Scientist: The target is a TOBE domain-containing protein from Hydrogenimonas sp., possibly just one domain of it.

Target sequence: MNRIPATLTRIETFEGVSQLFFDADGTSLTMVGLELPKGAKVGATVTLGIKATHIIPARDIPEEMAISNALPVHIETIEKGHILSVVILRFDEIPLEAIVPADIFESLGLQENEKGYALFQASELSILEILP

Starting nanobody, numbered sequentially along the chain: QVQLVESGGGVVQAGGSLRLSCAASGSFSSIAFMAWYRQAPGNVRRLVAAIGSDLSDKNYEDSVRGRFTISRDNAENTVSLQMNSLKPEDTAIYYCNVVYIPRGKYVYASSWGQGTQVTVSS

The predicted pose of the binder on its target:
């Protein structure tokens, strides 16, 4: 589970569905869910979670695709396996792990130390903890 | 890409008032919300207030509630912060922020102003 520190900046709730917005070191992230975690209020410091298998490494933000979240990253390490590659991405000083099919990632042509994006859907982001 | 132009900062005596303004321009599909942050020397940037596209949908940090009022003009894409009953602890650089959906890309992005200094003397 990848962990991203952030500040809760906005909450919008309608008919049992909530959309939350966060600031992570100047980058906006959003989450959607059915329950608002206890202690979630605007201004709260939180730890956000995203699974390694839900991060889509990309060279660019795609056109005409409803993705919601894009973190600017650089490729730090590529550990190529037979079926899966483990890619370490870096968002500022925060390491993120992505697990992707090896041949698809290789076809992307991204190399270590290149810039790219970590893409993920608002429904795959979660609050792991809310700090006092 | 959205450009933000801030105005209204300055020096004021404690108990006084200031009004900050910020206009957003550029290429976007929609603006999800606009906000003001502030950063005192040696501290991290912190949220002061935010306002959604529904103009009654406002959020305030507790320390400014009742003293500051955020407002937004959707026709001009301008956010303002009326700051009353100012205290020395309100001294900071105030930053305008917009969270928006860029044209042709379906993610949320943010842009930041360069900041405007507010100094409240005792």
């Amino acid at each position: 589970m990848n962990r991203i520190p952030a500040t809760l900046t906005r909450i919008e709730t309608f008919e049992g569905v909530s959309q939350l917005f966060f600031d992570a070191d100047g980058t906006s992230l959003t989450m959607v869910g059915l329950e608002l975690p206890k202690g979630a209020k605007v201004g709260a410091t939180v730890t956000l979670g995203i699974k390694a298998t839900h991060i889509i490494p990309a060279r660019d933000i795609p056109e005409e695709m409803a993705i919601s979240n894009a973190l600017p990253v650089h490729i730090e390490t590529i550990e190529k396996g037979h079926i899966l590659s483990v890619v370490i991405l870096r968002f500022d000083e925060i390491p993120l792990e992505a697990i992707v099919p090896a041949d698809i990632f290789e076809s992307l042509g991204l190399q270590e130390n290149e810039k790219g994006y970590a893409l993920f859907q608002a429904s795959e982001l979660s609050i792991l903890e809310i700090l006092p | 890409q959205v450009q933000l132009v801030e105005s209204g900062g300055g020096v004021v005596q404690a108990g006084g008032s200031l009004r900050l303004s910020c206009a957003a321009s550029g290429s976007f599909s929609s603006i999800a919300f606009m906000a003001w942050y502030r950063q005192a020397p040696g501290n991290v940037r912190r949220l002061v207030a935010a306002i959604g596209s529904d103009l009654s949908d406002k959020n305030y940090e507790d320390s400014v509630r009742g003293r500051f009022t955020i407002s937004r003009d959707n026709a001009e894409n301008t956010v303002s912060l009326q700051m009353n009953s100012l205290k020395p602890e309100d001294t900071a650089i105030y930053y305008c922020n917009v969270v928006y959906i860029p044209r042709g890309k379906y993610v949320y992005a943010s842009s930041w102003g360069q900041g405007t200094q507010v100094t409240v003397s005792s």

Where is the site?

Colleague: It spans target strands carrying R10, E12, Q19, F21, S28 and T30, and the loop from I61 to S68. The nanobody's CDR3 runs along that loop, while its F33 rests on the target's R10 and F21 and its D57 forms a salt bridge with R10. All structures and binding effects here come from computation, not measurement.

Scientist: What does Y106S in CDR3 do?

Colleague: The predicted effect is strongly negative. The tyrosine lies against the target's E64 and M65, and its backbone hydrogen-bonds to those of I67 and S68. With serine, no reliable pose emerges. Losing the ring's packing may matter here, though size alone need not be the reason.

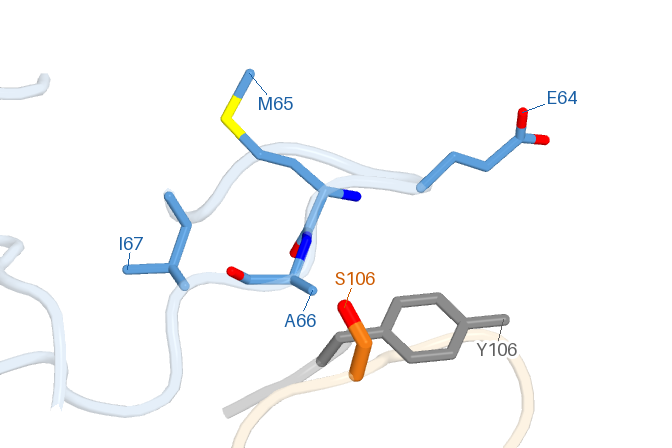
Y106S overlaid on the earlier pose near E64 to I67, with the old side chain gray, the new one orange and target residues blue. Dashes in these pictures mark polar contacts in a single prediction; the description keeps to bonds found in a majority of the models.

Scientist: And G104H, in the same loop?

Colleague: Predicted binding is improved. Glycine only grazes the target's E63 and E64. Histidine rests against E63 and hydrogen-bonds to E64, both backbone to backbone and through a further bond. A polar ring plausibly suits this acidic stretch. This mutant becomes the best design so far.

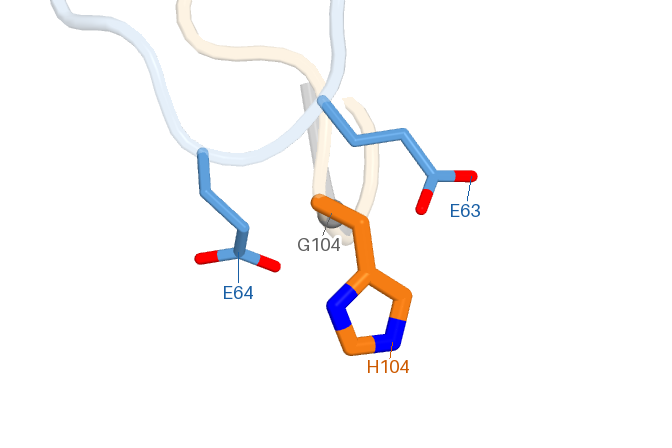
G104H beside the target's E63 and E64.

Scientist: With H104 in place, what about S110G in CDR3?

Colleague: It is predicted to impair binding. In this design serine just brushes the target's G26 and S28, and glycine retains only a faint contact with S28. So small a difference explains little, though glycine may loosen the loop. Serine stays.

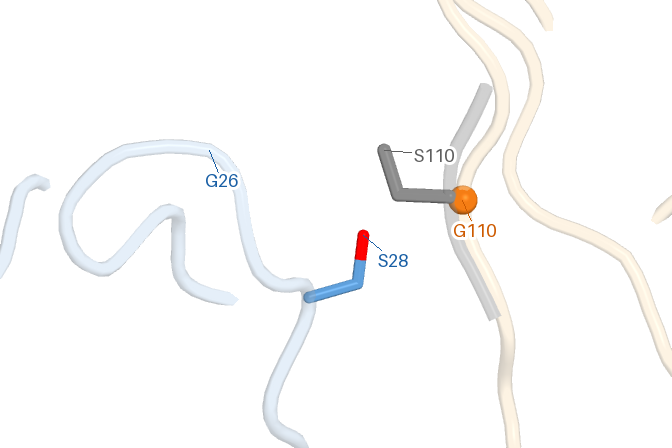
S110G near the target's G26 and S28.

Scientist: How does Y108K, also in CDR3, fare?

Colleague: Predicted binding is sharply reduced. Tyrosine hydrogen-bonds to the target's Q19, sits against F21, T30 and S68, and pairs with the S68 backbone. The lysine mutant has no dependable pose, perhaps because this partly nonpolar patch accommodates a charge poorly. We keep tyrosine.

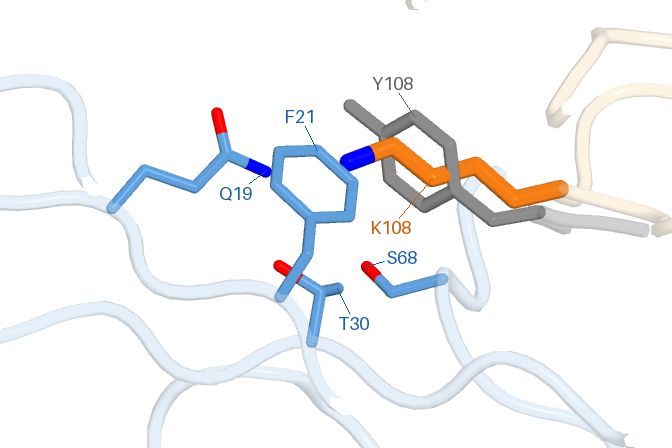
Y108K overlaid on the earlier pose, with the target's Q19, F21, T30 and S68.

Scientist: What happens with K105E in CDR3?

Colleague: The predicted effect is negative, and large. Lysine lies along the target's I61 and E63, whereas glutamate hardly reaches I61. The binder's S110 gains a hydrogen bond to the G26 backbone, but H104 loses both bonds to E64 and Y106 its bond to S68. Repulsion from the acidic target loop is a likely cause, and lysine remains.

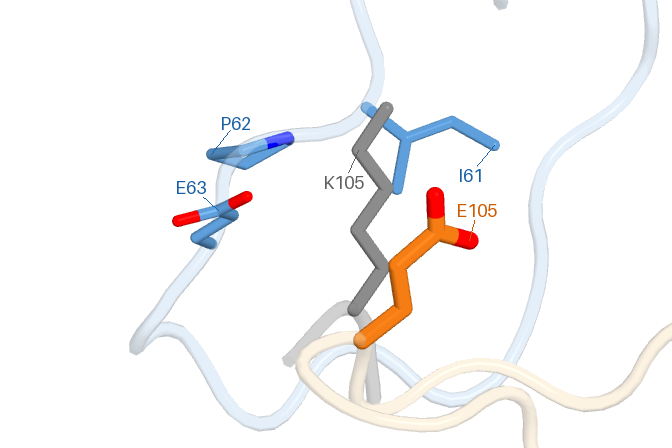
K105E beside the target's I61, P62 and E63.

Scientist: And Y106F together with S110G?

Colleague: The pair is predicted to impair binding. Phenylalanine preserves tyrosine's packing and backbone bonds, G110 again only skims the target's S28, and the binder's F33 picks up T9. Since S110G is unfavorable alone, the missing tyrosine hydroxyl cannot be singled out. Neither mutation is kept.

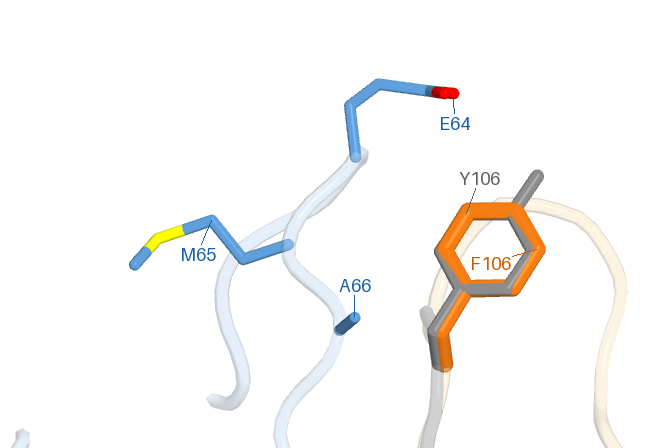
Y106F near the target's E64, M65 and A66.

Scientist: What about Y108V?

Colleague: Predicted binding is essentially unchanged. Valine gives up the hydrogen bond to the target's Q19 but keeps the S68 backbone bond and nestles against F21, S28, L29 and T30. Elsewhere, the binder's F33 and S110 gain contacts while L47, V99 and Y106 each lose one. A compact hydrophobic group apparently suffices, but with no gain, tyrosine stays.

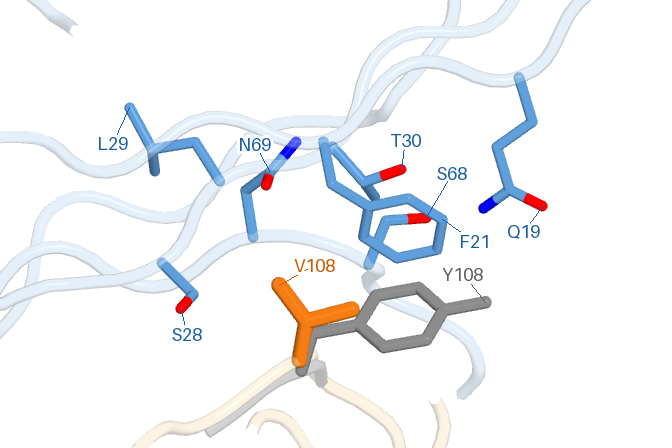
Y108V among the target's Q19, F21, S28, L29, T30 and S68.

Scientist: How do Y106G and S110D do together?

Colleague: Their predicted effect is positive. G106 sheds the ring's packing but adds a backbone bond to the target's M65, alongside those to I67 and S68. Where serine made little contact, D110 rests on T27 and S28 and hydrogen-bonds to both the backbone and side chain of S28. The binder's Y37 also meets D23. Glycine may let the backbones fit closely while aspartate anchors the strand, but the credit cannot be divided. Both enter the best design so far.

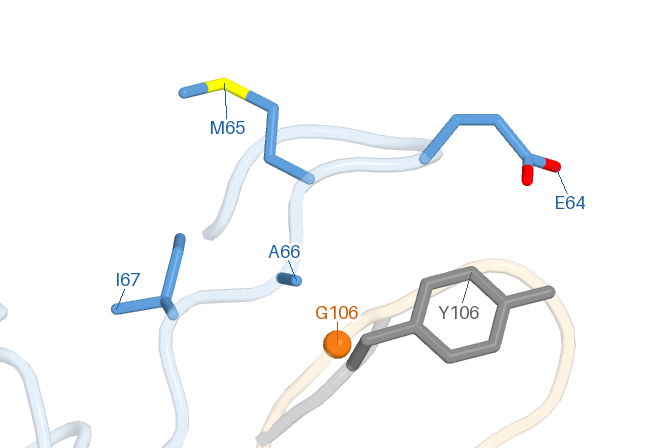
Y106G beside the target's E64, M65, A66 and I67.

Scientist: On that background, what does K105G do?

Colleague: Predicted binding is reduced. Lysine's contact with the target's I61 disappears, and glycine only grazes P62 and E64. The binder's H104 gains packing on E63 but loses a bond to E64, G106 loses its M65 bond, and Y108 its packing on S68. Lysine seems to hold its neighbors in position, and it is retained.

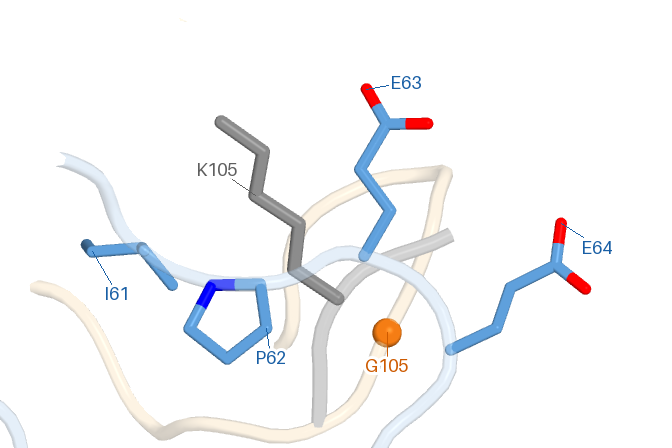
K105G near the target's I61, P62, E63 and E64.

Scientist: And Y108W?

Colleague: It is predicted to impair binding. Tryptophan keeps tyrosine's packing and backbone bond, but touches the target's Q19 without hydrogen-bonding to it. The binder's K105 even gains a bond to the I61 backbone and a salt bridge with E63. Valine also lacks the Q19 bond without penalty, so excess bulk is the likelier problem. Tyrosine stays.

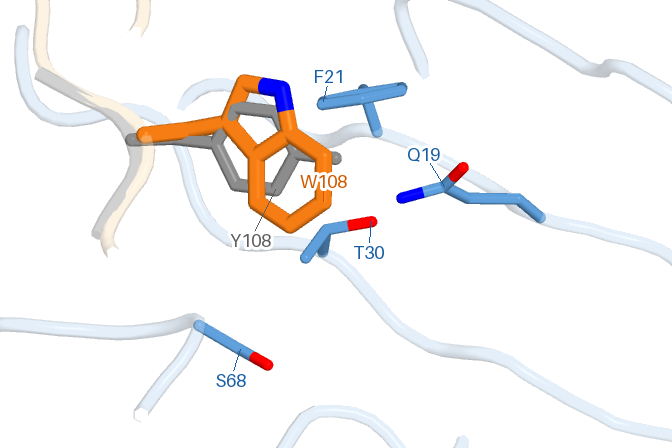
Y108W with the target's Q19, F21, T30 and S68.

Scientist: What is the effect of A109M in CDR3?

Colleague: Predicted binding is improved. Alanine has no consistent contact with the target, while methionine reaches I61. Its long, flexible side chain probably covers more of that hydrophobic surface. M109 joins the best design so far.

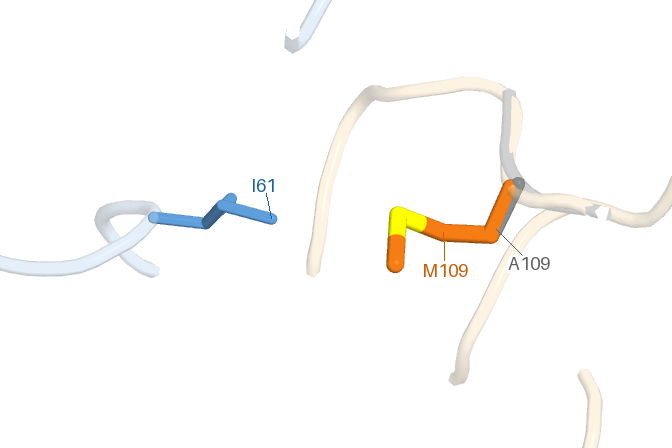
A109M beside the target's I61.

Scientist: And G106L?

Colleague: It is predicted to impair binding severely. Leucine presses against the target's E64, M65 and A66 and keeps the backbone bonds to I67 and S68, but loses the one to M65. Contact with E63 shifts from the binder's K105 to H104. The branched side chain may obstruct the close backbone fit, so glycine stays.

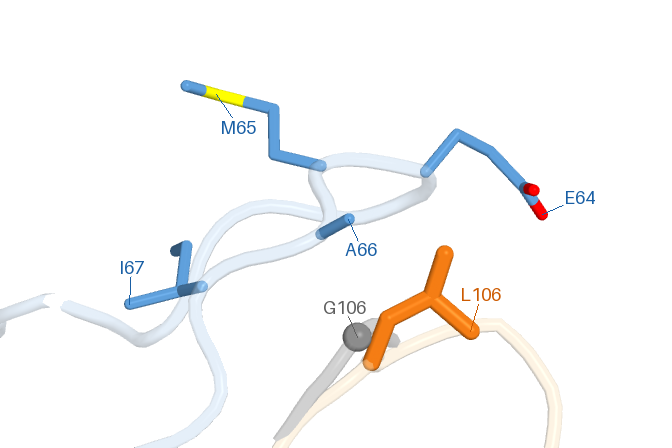
G106L against the target's E64, M65, A66 and I67.

Scientist: What about G52L, in CDR2?

Colleague: The predicted effect is negative. Glycine scarcely meets the target's R10, and leucine packs against it. The added contact doesn't explain the decline, though leucine might crowd an arginine already engaged by the binder's F33 and D57. The mutation is dropped.

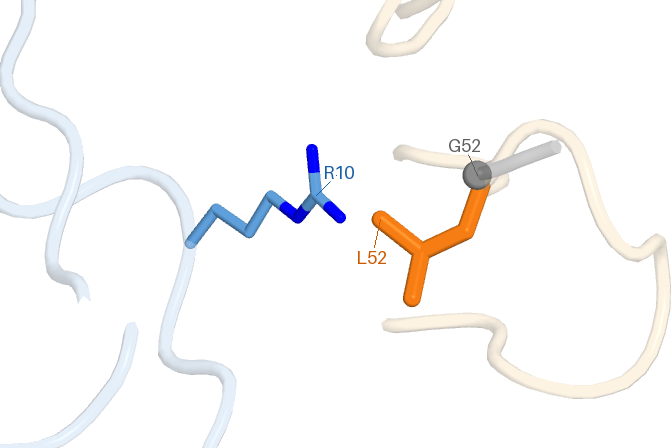
G52L beside the target's R10.

Scientist: How does A32R in CDR1 fare?

Colleague: It is predicted to improve binding. Alanine makes no lasting contact, but arginine forms a salt bridge with the target's E12, hydrogen-bonds to Q19 and lies against F21. The binder's N59 also gains hydrogen bonds to R10 and the T9 backbone. Arginine's long stem and charged tip seem well matched to an aromatic ring near an acid. This is now the best design so far.

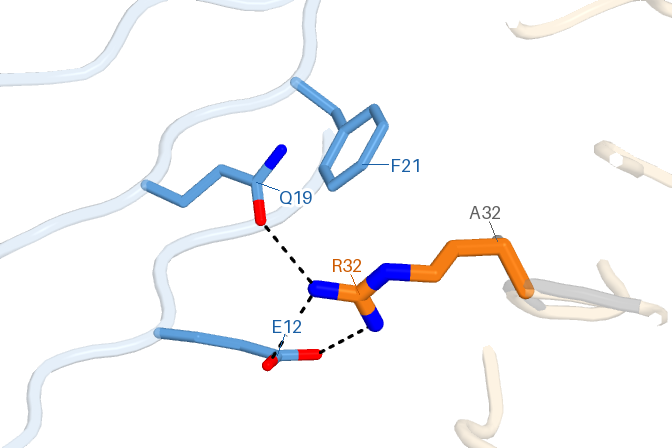
A32R with the target's E12, Q19 and F21.

Scientist: And F33I in CDR1 combined with G106F?

Colleague: Predicted binding is reduced. Isoleucine contacts the target's R10 and F21, as phenylalanine does. F106 gains packing on E64 and M65 but forfeits the M65 backbone bond. The binder's H104 gains contact with E63, and Y37 loses D23. The lost bond echoes the leucine mutant, but either mutation could be responsible, and neither is kept.

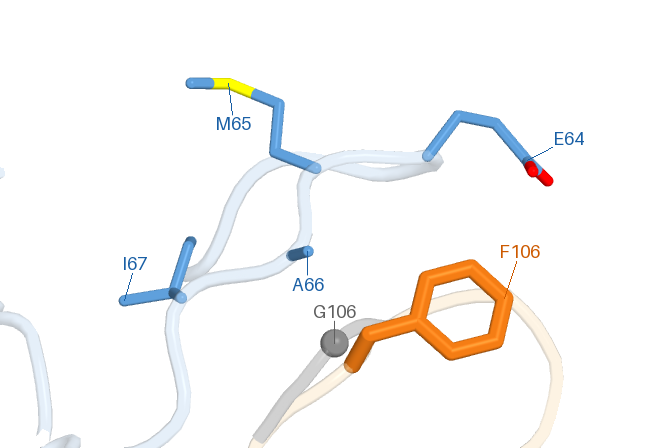
G106F near the target's E64, M65, A66 and I67.

Scientist: Which design is best overall?

Colleague: The one carrying A32R, G104H, Y106G, A109M and S110D. Its predicted binding is greatly improved over the start, and its modelled interface is confident.

Final sequence: QVQLVESGGGVVQAGGSLRLSCAASGSFSSIRFMAWYRQAPGNVRRLVAAIGSDLSDKNYEDSVRGRFTISRDNAENTVSLQMNSLKPEDTAIYYCNVVYIPRHKGVYMDSWGQGTQVTVSS

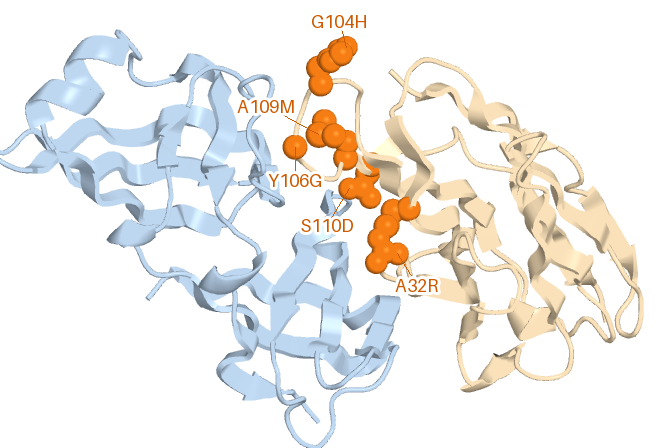
The final complex, with the target pale blue, the binder pale orange and side chains that differ from the start as orange spheres.

Scientist: So what does this target want from a binder?

Colleague: The predictions favor a CDR3 whose backbone pairs with the target's E64 to S68 stretch, with polar H104 and positive K105 beside the acidic residues. V107 and M109 supply hydrophobic cover for the target's I61. Binder position 108 suits tyrosine or valine against the target's F21 and T30. Glycine at 106 and aspartate at 110 are favored as a pair, the aspartate bonding to the target's S28. Across the strands, the binder's R32 complements E12 and its D57 complements R10, with F33 resting on R10 and F21.

The predictions disfavor glutamate or glycine at binder position 105, serine or leucine at 106, lysine or tryptophan at 108, glycine at 110 and leucine at 52. Extra packing alone is not enough, especially where it costs a backbone hydrogen bond.